The target is 2-C-methyl-D-erythritol 2,4-cyclodiphosphate synthase from a Chlamydiota bacterium, an enzyme of isoprenoid precursor synthesis.

Target sequence: MPMEDKQNEYVYITGFGEDSHQFKNDTSGCIIAGHPFLDTPSFDADSDGDVAYHALCQAITSVTHVPILGKVAIELCKEKGVKDSRVFVAEALKTLKNMKIVHCVVSLTAQKPRLQPQEVRMRQNIAKTLQIDIEQVGMVFTTGNSMCFASQGKGVTCRAVVTFLKKL

Starting 71-residue minibinder: MEYDPGKTQRLKDAIMEYSEEQGHLDELVAEFWPSLLKQYESDPDAAKKRIEFFGKHVDAKLGQRLLKVLQ

Folding the sequences together gives this model.
Amino acid sequence: MPMEDKQNEYVYITGFGEDSHQFKNDTSGCIIAGHPFLDTPSFDADSDGDVAYHALCQAITSVTHVPILGKVAIELCKEKGVKDSRVFVAEALKTLKNMKIVHCVVSLTAQKPRLQPQEVRMRQNIAKTLQIDIEQVGMVFTTGNSMCFASQGKGVTCRAVVTFLKKL
Amino acid sequence: MEYDPGKTQRLKDAIMEYSEEQGHLDELVAEFWPSLLKQYESDPDAAKKRIEFFGKHVDAKLGQRLLKVLQ
């Protein structure tokens, strides 16, 4: 029960982000939620194309209003050779002011690769990158029943919902 | 790049030697190497790209040994 100090009031706020990448016509492999999938095409992207970390960056931007994947990510990729999307997430985390991540859900739509067997590893990667516990990371996997390009094997789509605790 | 049956065996030998040096066969390596050898037989250039990805994201030392076989 709040007692006296209105300066310590908190609210929960929700961020949402999404990203998609097409597969190239190769078999060299891709990275999703920090996990290497070795028997897949690679993504057509300037970075490693990690749709989960990109969606998480967008979810953070949706509450901070500080774009990361635009100019900042392009400069990191093209000027400094940074390809690891964990770096983009780290930049997004620096923009959090008076708020912290308390939970996230990452939803992946893909026909390939098979994502569900790697759920624990991907949740561990996300938790480490966001600096939260694995129990604060949920994942949803769906094939989309061939209703979209990702469900037809053309790429992967990710949507992320992130819950923040913000100090007013 | 052309398929060389001798290199198929050398890729397998390099993987097994590396695993013996490590004292175990890593789970990702175990899943990777049979499909890699199959890929090498049908498309050596694609196999090289898979080895490069593996070396970059999984195990740089093993990746480099495998690339040396394909030289």

The site centres on target residues T27 to D39, where nonpolar I31, P36 and L38 lie alongside the polar loop residues T27, S28 and D39. A target helix adds R121. Structures here are modelled, and every effect on binding is a judgment from computation rather than a measurement. Each variant is made from, and compared with, the best design so far, called the parent.

What happens when the binder changes E to R at position 27 and R to T at position 50? E27, in helix 2, forms a salt bridge with target R121. R50, in helix 3, pairs with target D39 and rests against T27 and S28.

The variant is predicted to bind far worse and cannot be placed reliably on the target. Losing both charge pairs may be responsible, though the mutations cannot be judged separately.

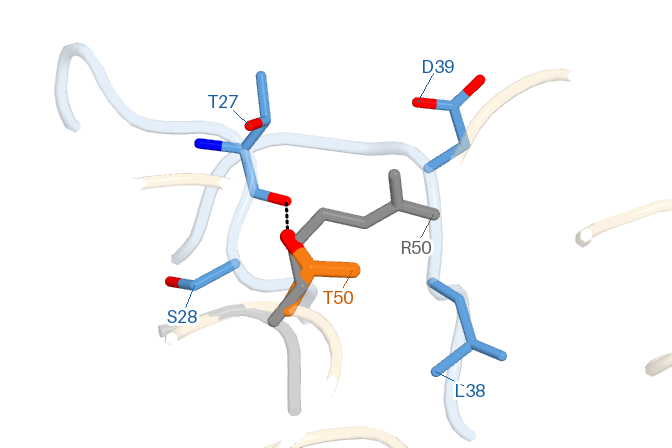
R to T at position 50, with the old side chain gray, the new one orange, and target T27, S28, L38 and D39 blue. Dashes in these pictures mark polar contacts in a single prediction; only those that persist from model to model count as bonds in the text.

How does the binder fare with F to Y at position 54 and H to D at position 57? In helix 3, F54 touches target L38 and H57 touches target I31.

The pair is predicted to be strongly deleterious, leaving no dependable model of the complex. A hydroxyl and a charge may be costly to bury against these nonpolar residues.

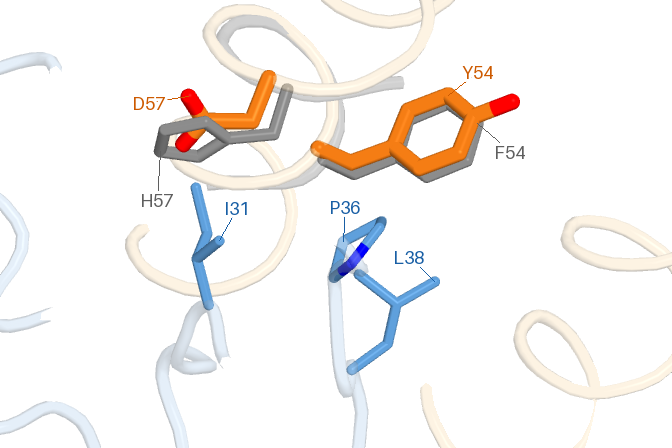
H to D at position 57 and F to Y at position 54, with target I31, P36 and L38.

What about K to S at position 49, R to F at position 50 and F to D at position 53, all in helix 3? K49 grazes target S28, R50 contacts target T27, S28 and D39, and F53 lies across target S28, G29, C30, I31, P36 and L38.

Predicted binding is far worse, and the binder's placement is uncertain. Replacing the central aromatic ring with a small acid is the likeliest cause, although the other mutations may contribute.

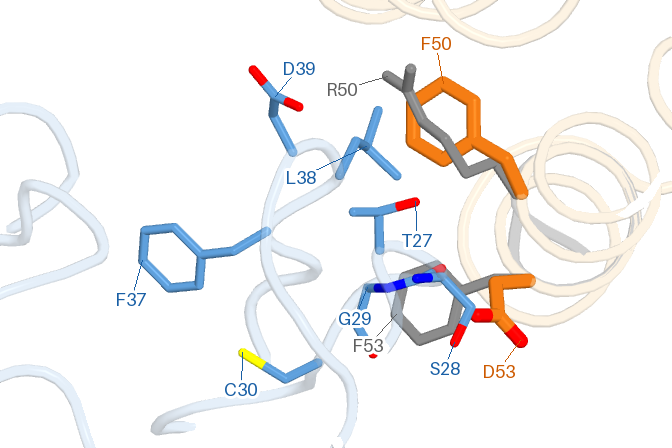
F to D at position 53 and R to F at position 50, overlaid on the parent's pose, with target T27, S28, G29, C30, F37, L38 and D39.

What follows from L to Q at position 28 and V to I at position 69? L28, in helix 2, only brushes target H35 and L38, while V69, in helix 4, makes no lasting contact.

This variant is predicted to bind better and becomes the parent. Q28 hydrogen bonds to the backbone of target P36 and L38 and packs against F37 and L38, while I69 stays off the interface. Binder D26 takes over target R121 from E27, H57 gains target P36, and R50 loses target S28 and D39. The backbone bonds, which a leucine side chain cannot make, plausibly explain the gain, but neither mutation is tested alone.

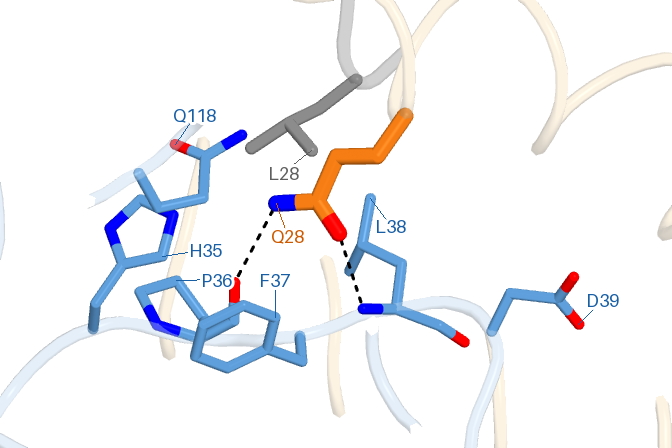
L to Q at position 28, with the old binder overlaid on the new pose, beside target H35, P36, F37, L38, D39 and Q118.

What does Q to R at position 39 do? This helix 2 glutamine hydrogen bonds to target T27.

The mutation is predicted to be strongly deleterious. R39 scarcely reaches T27, and binder Q28 loses its hold on target L38. Target R121 switches back to binder E27, while binder R50 engages target D39 and the T27 backbone. In this parent, two arginines may be competing for the same loop.

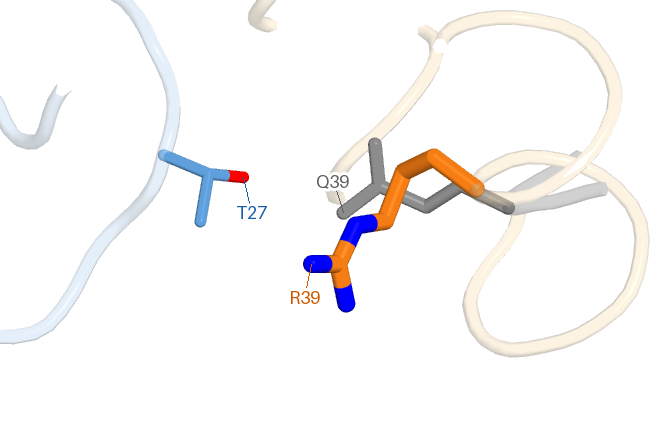
Q to R at position 39, with target T27.

How does K compare with R at position 65? The mutation, R to K, falls on a helix 4 residue with no stable target contact.

It is predicted to be beneficial and is carried forward. K65 also stays clear of the target, so the contacts do not explain the gain.

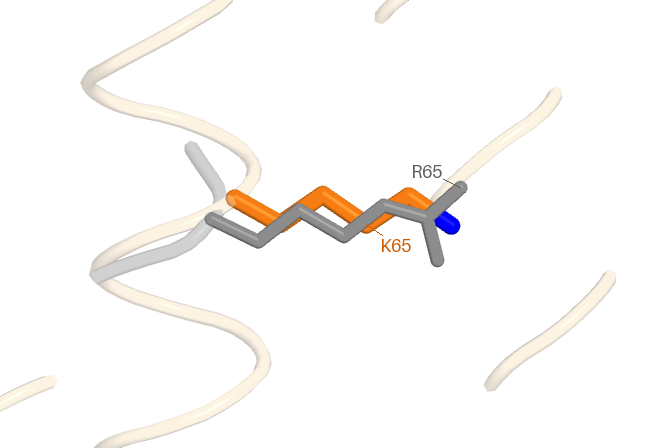
R to K at position 65, with no target residue near enough to show.

What comes of S to T at position 42 and R to Q at position 50? S42, in helix 2, is off the interface, and R50 now just leans on target T27.

The variant is predicted to bind better, and both mutations are kept. T42 makes no lasting contact, but Q50 retains the packing and hydrogen bonds to target D39 and the T27 backbone. Binder S35 gains a hydrogen bond to D39, while binder Q39 loses its bond to T27. The shorter amide may fit this loop better than arginine, though its effect is not isolated.

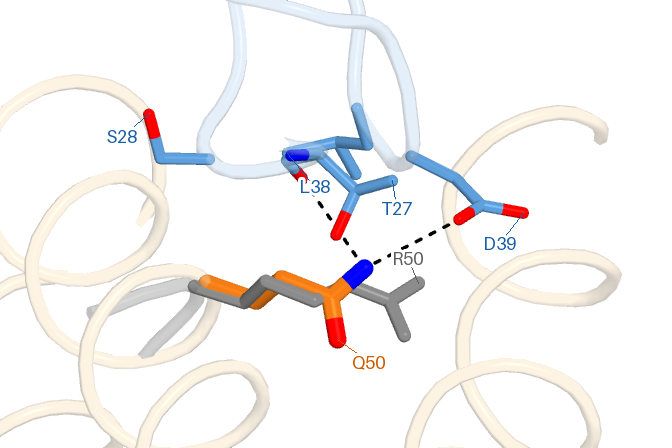
R to Q at position 50, with target T27, S28, L38 and D39.

What is the effect of E to D at position 17, a helix 1 residue without a stable target contact?

It is predicted to be neutral, so the parent stays. D17 remains off the interface, and a new salt bridge between binder E31 and target R114 brings no evident advantage.

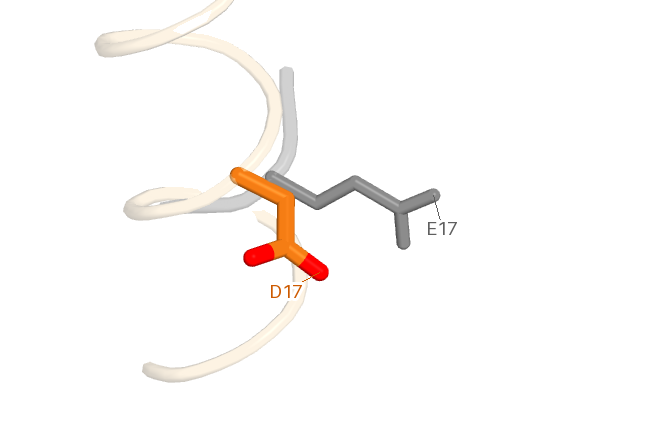
E to D at position 17, with no target residue close enough to draw.

What happens with D to E at position 26? This binder loop residue forms a salt bridge with target R121.

The variant is predicted to bind worse, although E26 keeps the bridge and binder Q39 regains its bond to target T27. The contacts offer no clear reason; perhaps the longer side chain costs more to hold in place.

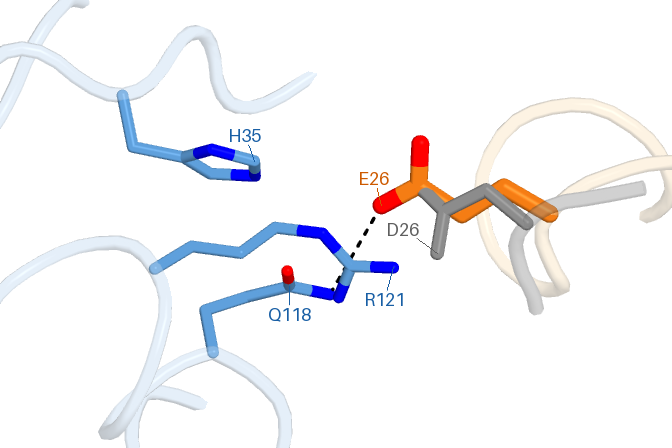
D to E at position 26, with target H35, Q118 and R121.

How does the binder respond to F to R at position 32? The helix 2 ring sits against target L38.

Binding is predicted to be far worse. R32 lies against target D39 instead, binder S35 loses its bond to D39, and target R121 trades binder D26 for E27. A charged side chain probably cannot replace the nonpolar cover over L38.

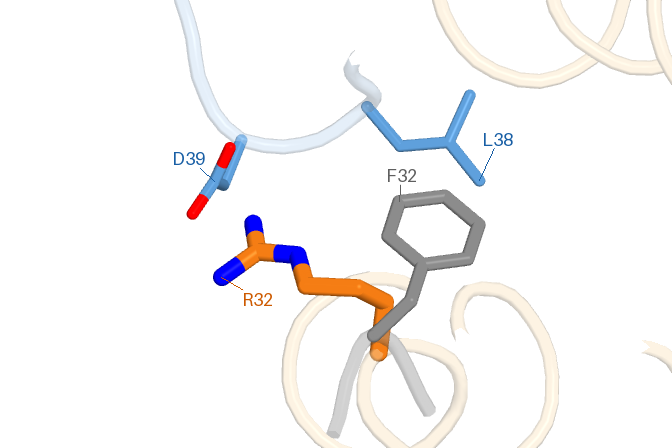
F to R at position 32, with target L38 and D39.

What about S to R at position 35, F to N at position 53 and H to Y at position 57? S35, in helix 2, bonds to target D39. F53 spans target S28 through I31, P36 and L38, and H57 touches target I31 and P36.

Together they are predicted to be strongly deleterious, and no trustworthy bound arrangement emerges. Loss of the F53 ring is again a suspect, though the bulkier residues at 35 and 57 could also interfere.

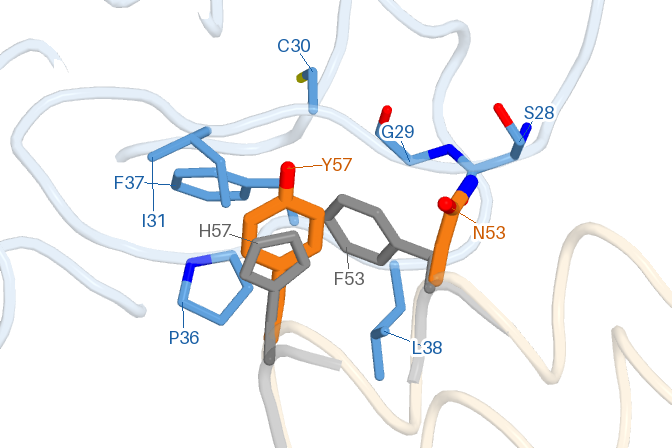
F to N at position 53 and H to Y at position 57, overlaid on the parent's pose, with target S28 through I31 and P36 through L38.

What results from M to K at position 16, E to Q at position 27 and Q to R at position 39? Neither M16, in helix 1, nor E27 holds a target contact in this parent, and Q39 only skims target T27.

This variant is predicted to bind better and becomes the parent. K16 and Q27 are off the interface, while R39 packs against target T27 and forms a salt bridge with D39. The same mutation was predicted to be deleterious alongside binder R50, so Q50 may leave room for arginine to reach D39. The accompanying mutations could also matter.

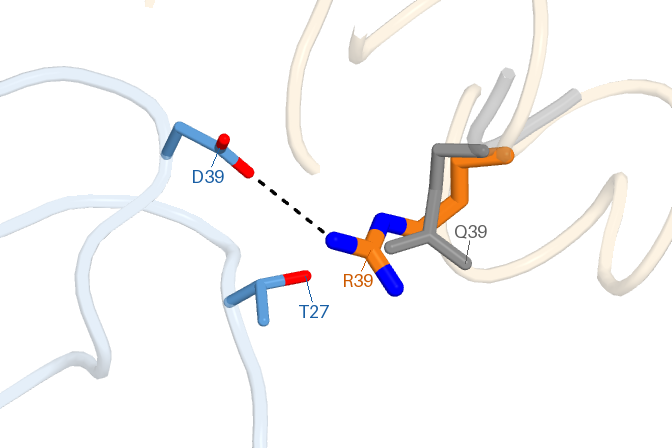
Q to R at position 39, with target T27 and D39.

How does E to D at position 17 fare in this parent, where E17 still has no regular target partner?

Predicted binding is about the same, and the mutation is not kept. D17 gains no contact, consistent with a position away from the site.

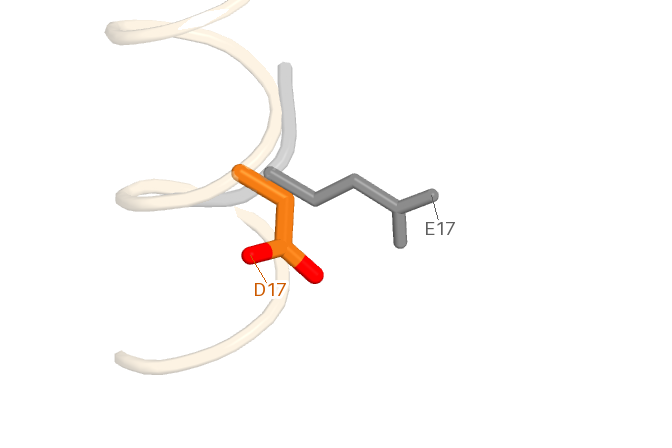
E to D at position 17, with no target residue within drawing range.

What do T to H at position 8 and E to D at position 31 do? T8, in helix 1, is off the interface, and E31, in helix 2, grazes target R114.

The pair is predicted to be neutral, leaving the parent in place. Neither new residue holds a contact, which suggests that the brush with R114 contributes little.

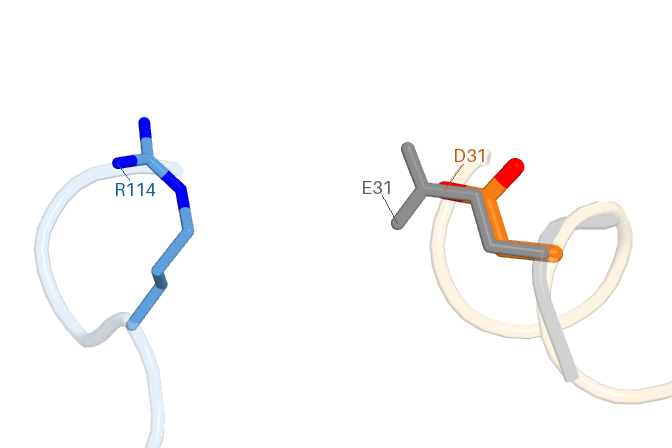
E to D at position 31, with target R114.

What follows from F to Y at position 32, R to G at position 39 and F to M at position 53? F32 covers target L38 and D39, R39 engages target T27 and D39, and F53 spans target S28 through I31, P36 and L38.

The variant is predicted to bind far worse, with no reliable placement. Glycine removes a salt bridge and may loosen helix 2, while both phenylalanine replacements could disturb packing. Their shares cannot be separated.

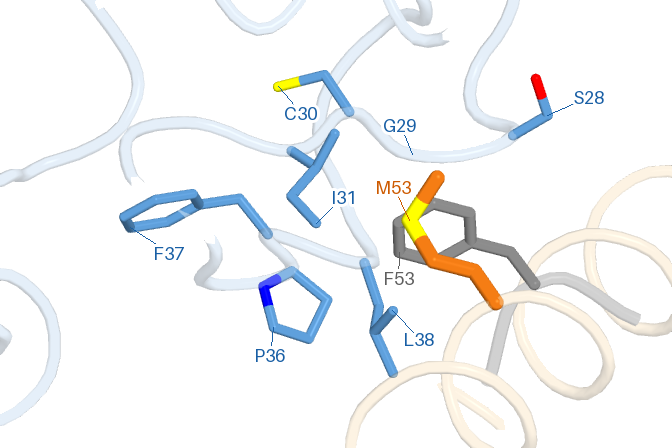
F to M at position 53, with target S28 through I31 and P36 through L38.

What does D to S at position 26 do, where the binder's aspartate pairs with target R121?

The mutation is predicted to be deleterious. S26 makes no lasting contact, probably because a short, neutral side chain cannot replace the charge pair.

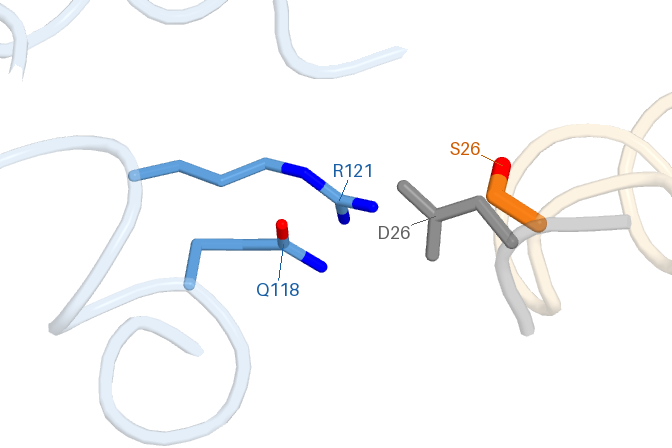
D to S at position 26, with target Q118 and R121.

The best design overall carries K16, Q27, Q28, R39, T42, Q50, K65 and I69. It is predicted to bind far better than the start, with a confidently modelled interface.

Its sequence: MEYDPGKTQRLKDAIKEYSEEQGHLDQQVAEFWPSLLKRYETDPDAAKKQIEFFGKHVDAKLGQKLLKILQ

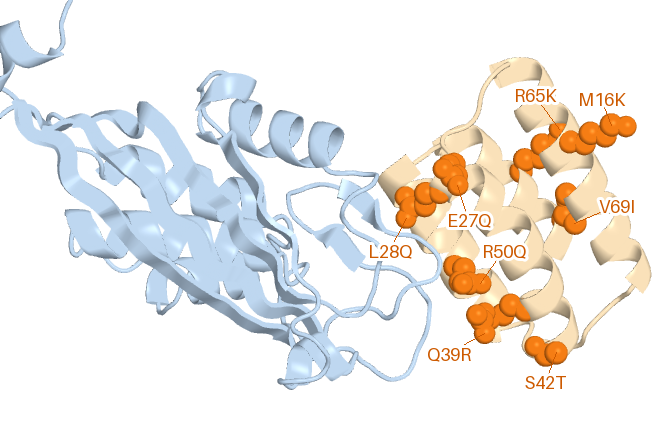
The final complex, with the target pale blue, the binder pale orange and side chains that differ from the start as orange spheres.

The predictions favor a binder that covers the target's I31, P36 and L38 with rings and nonpolar side chains: F53 at the centre, supported by F32, F54, H57 and V58. Around them, they favor glutamine at 28 to bond to the backbone of target P36 and L38, and aspartate at 26, over glutamate or serine, to meet target R121. The target's T27 and D39 suit a polar group of binder residues, S35, R39 and Q50.

The predictions disfavor arginine at 32 and arginines at both 39 and 50. Replacing F53, F54 or H57 also looks risky, although that evidence comes only from combined mutations.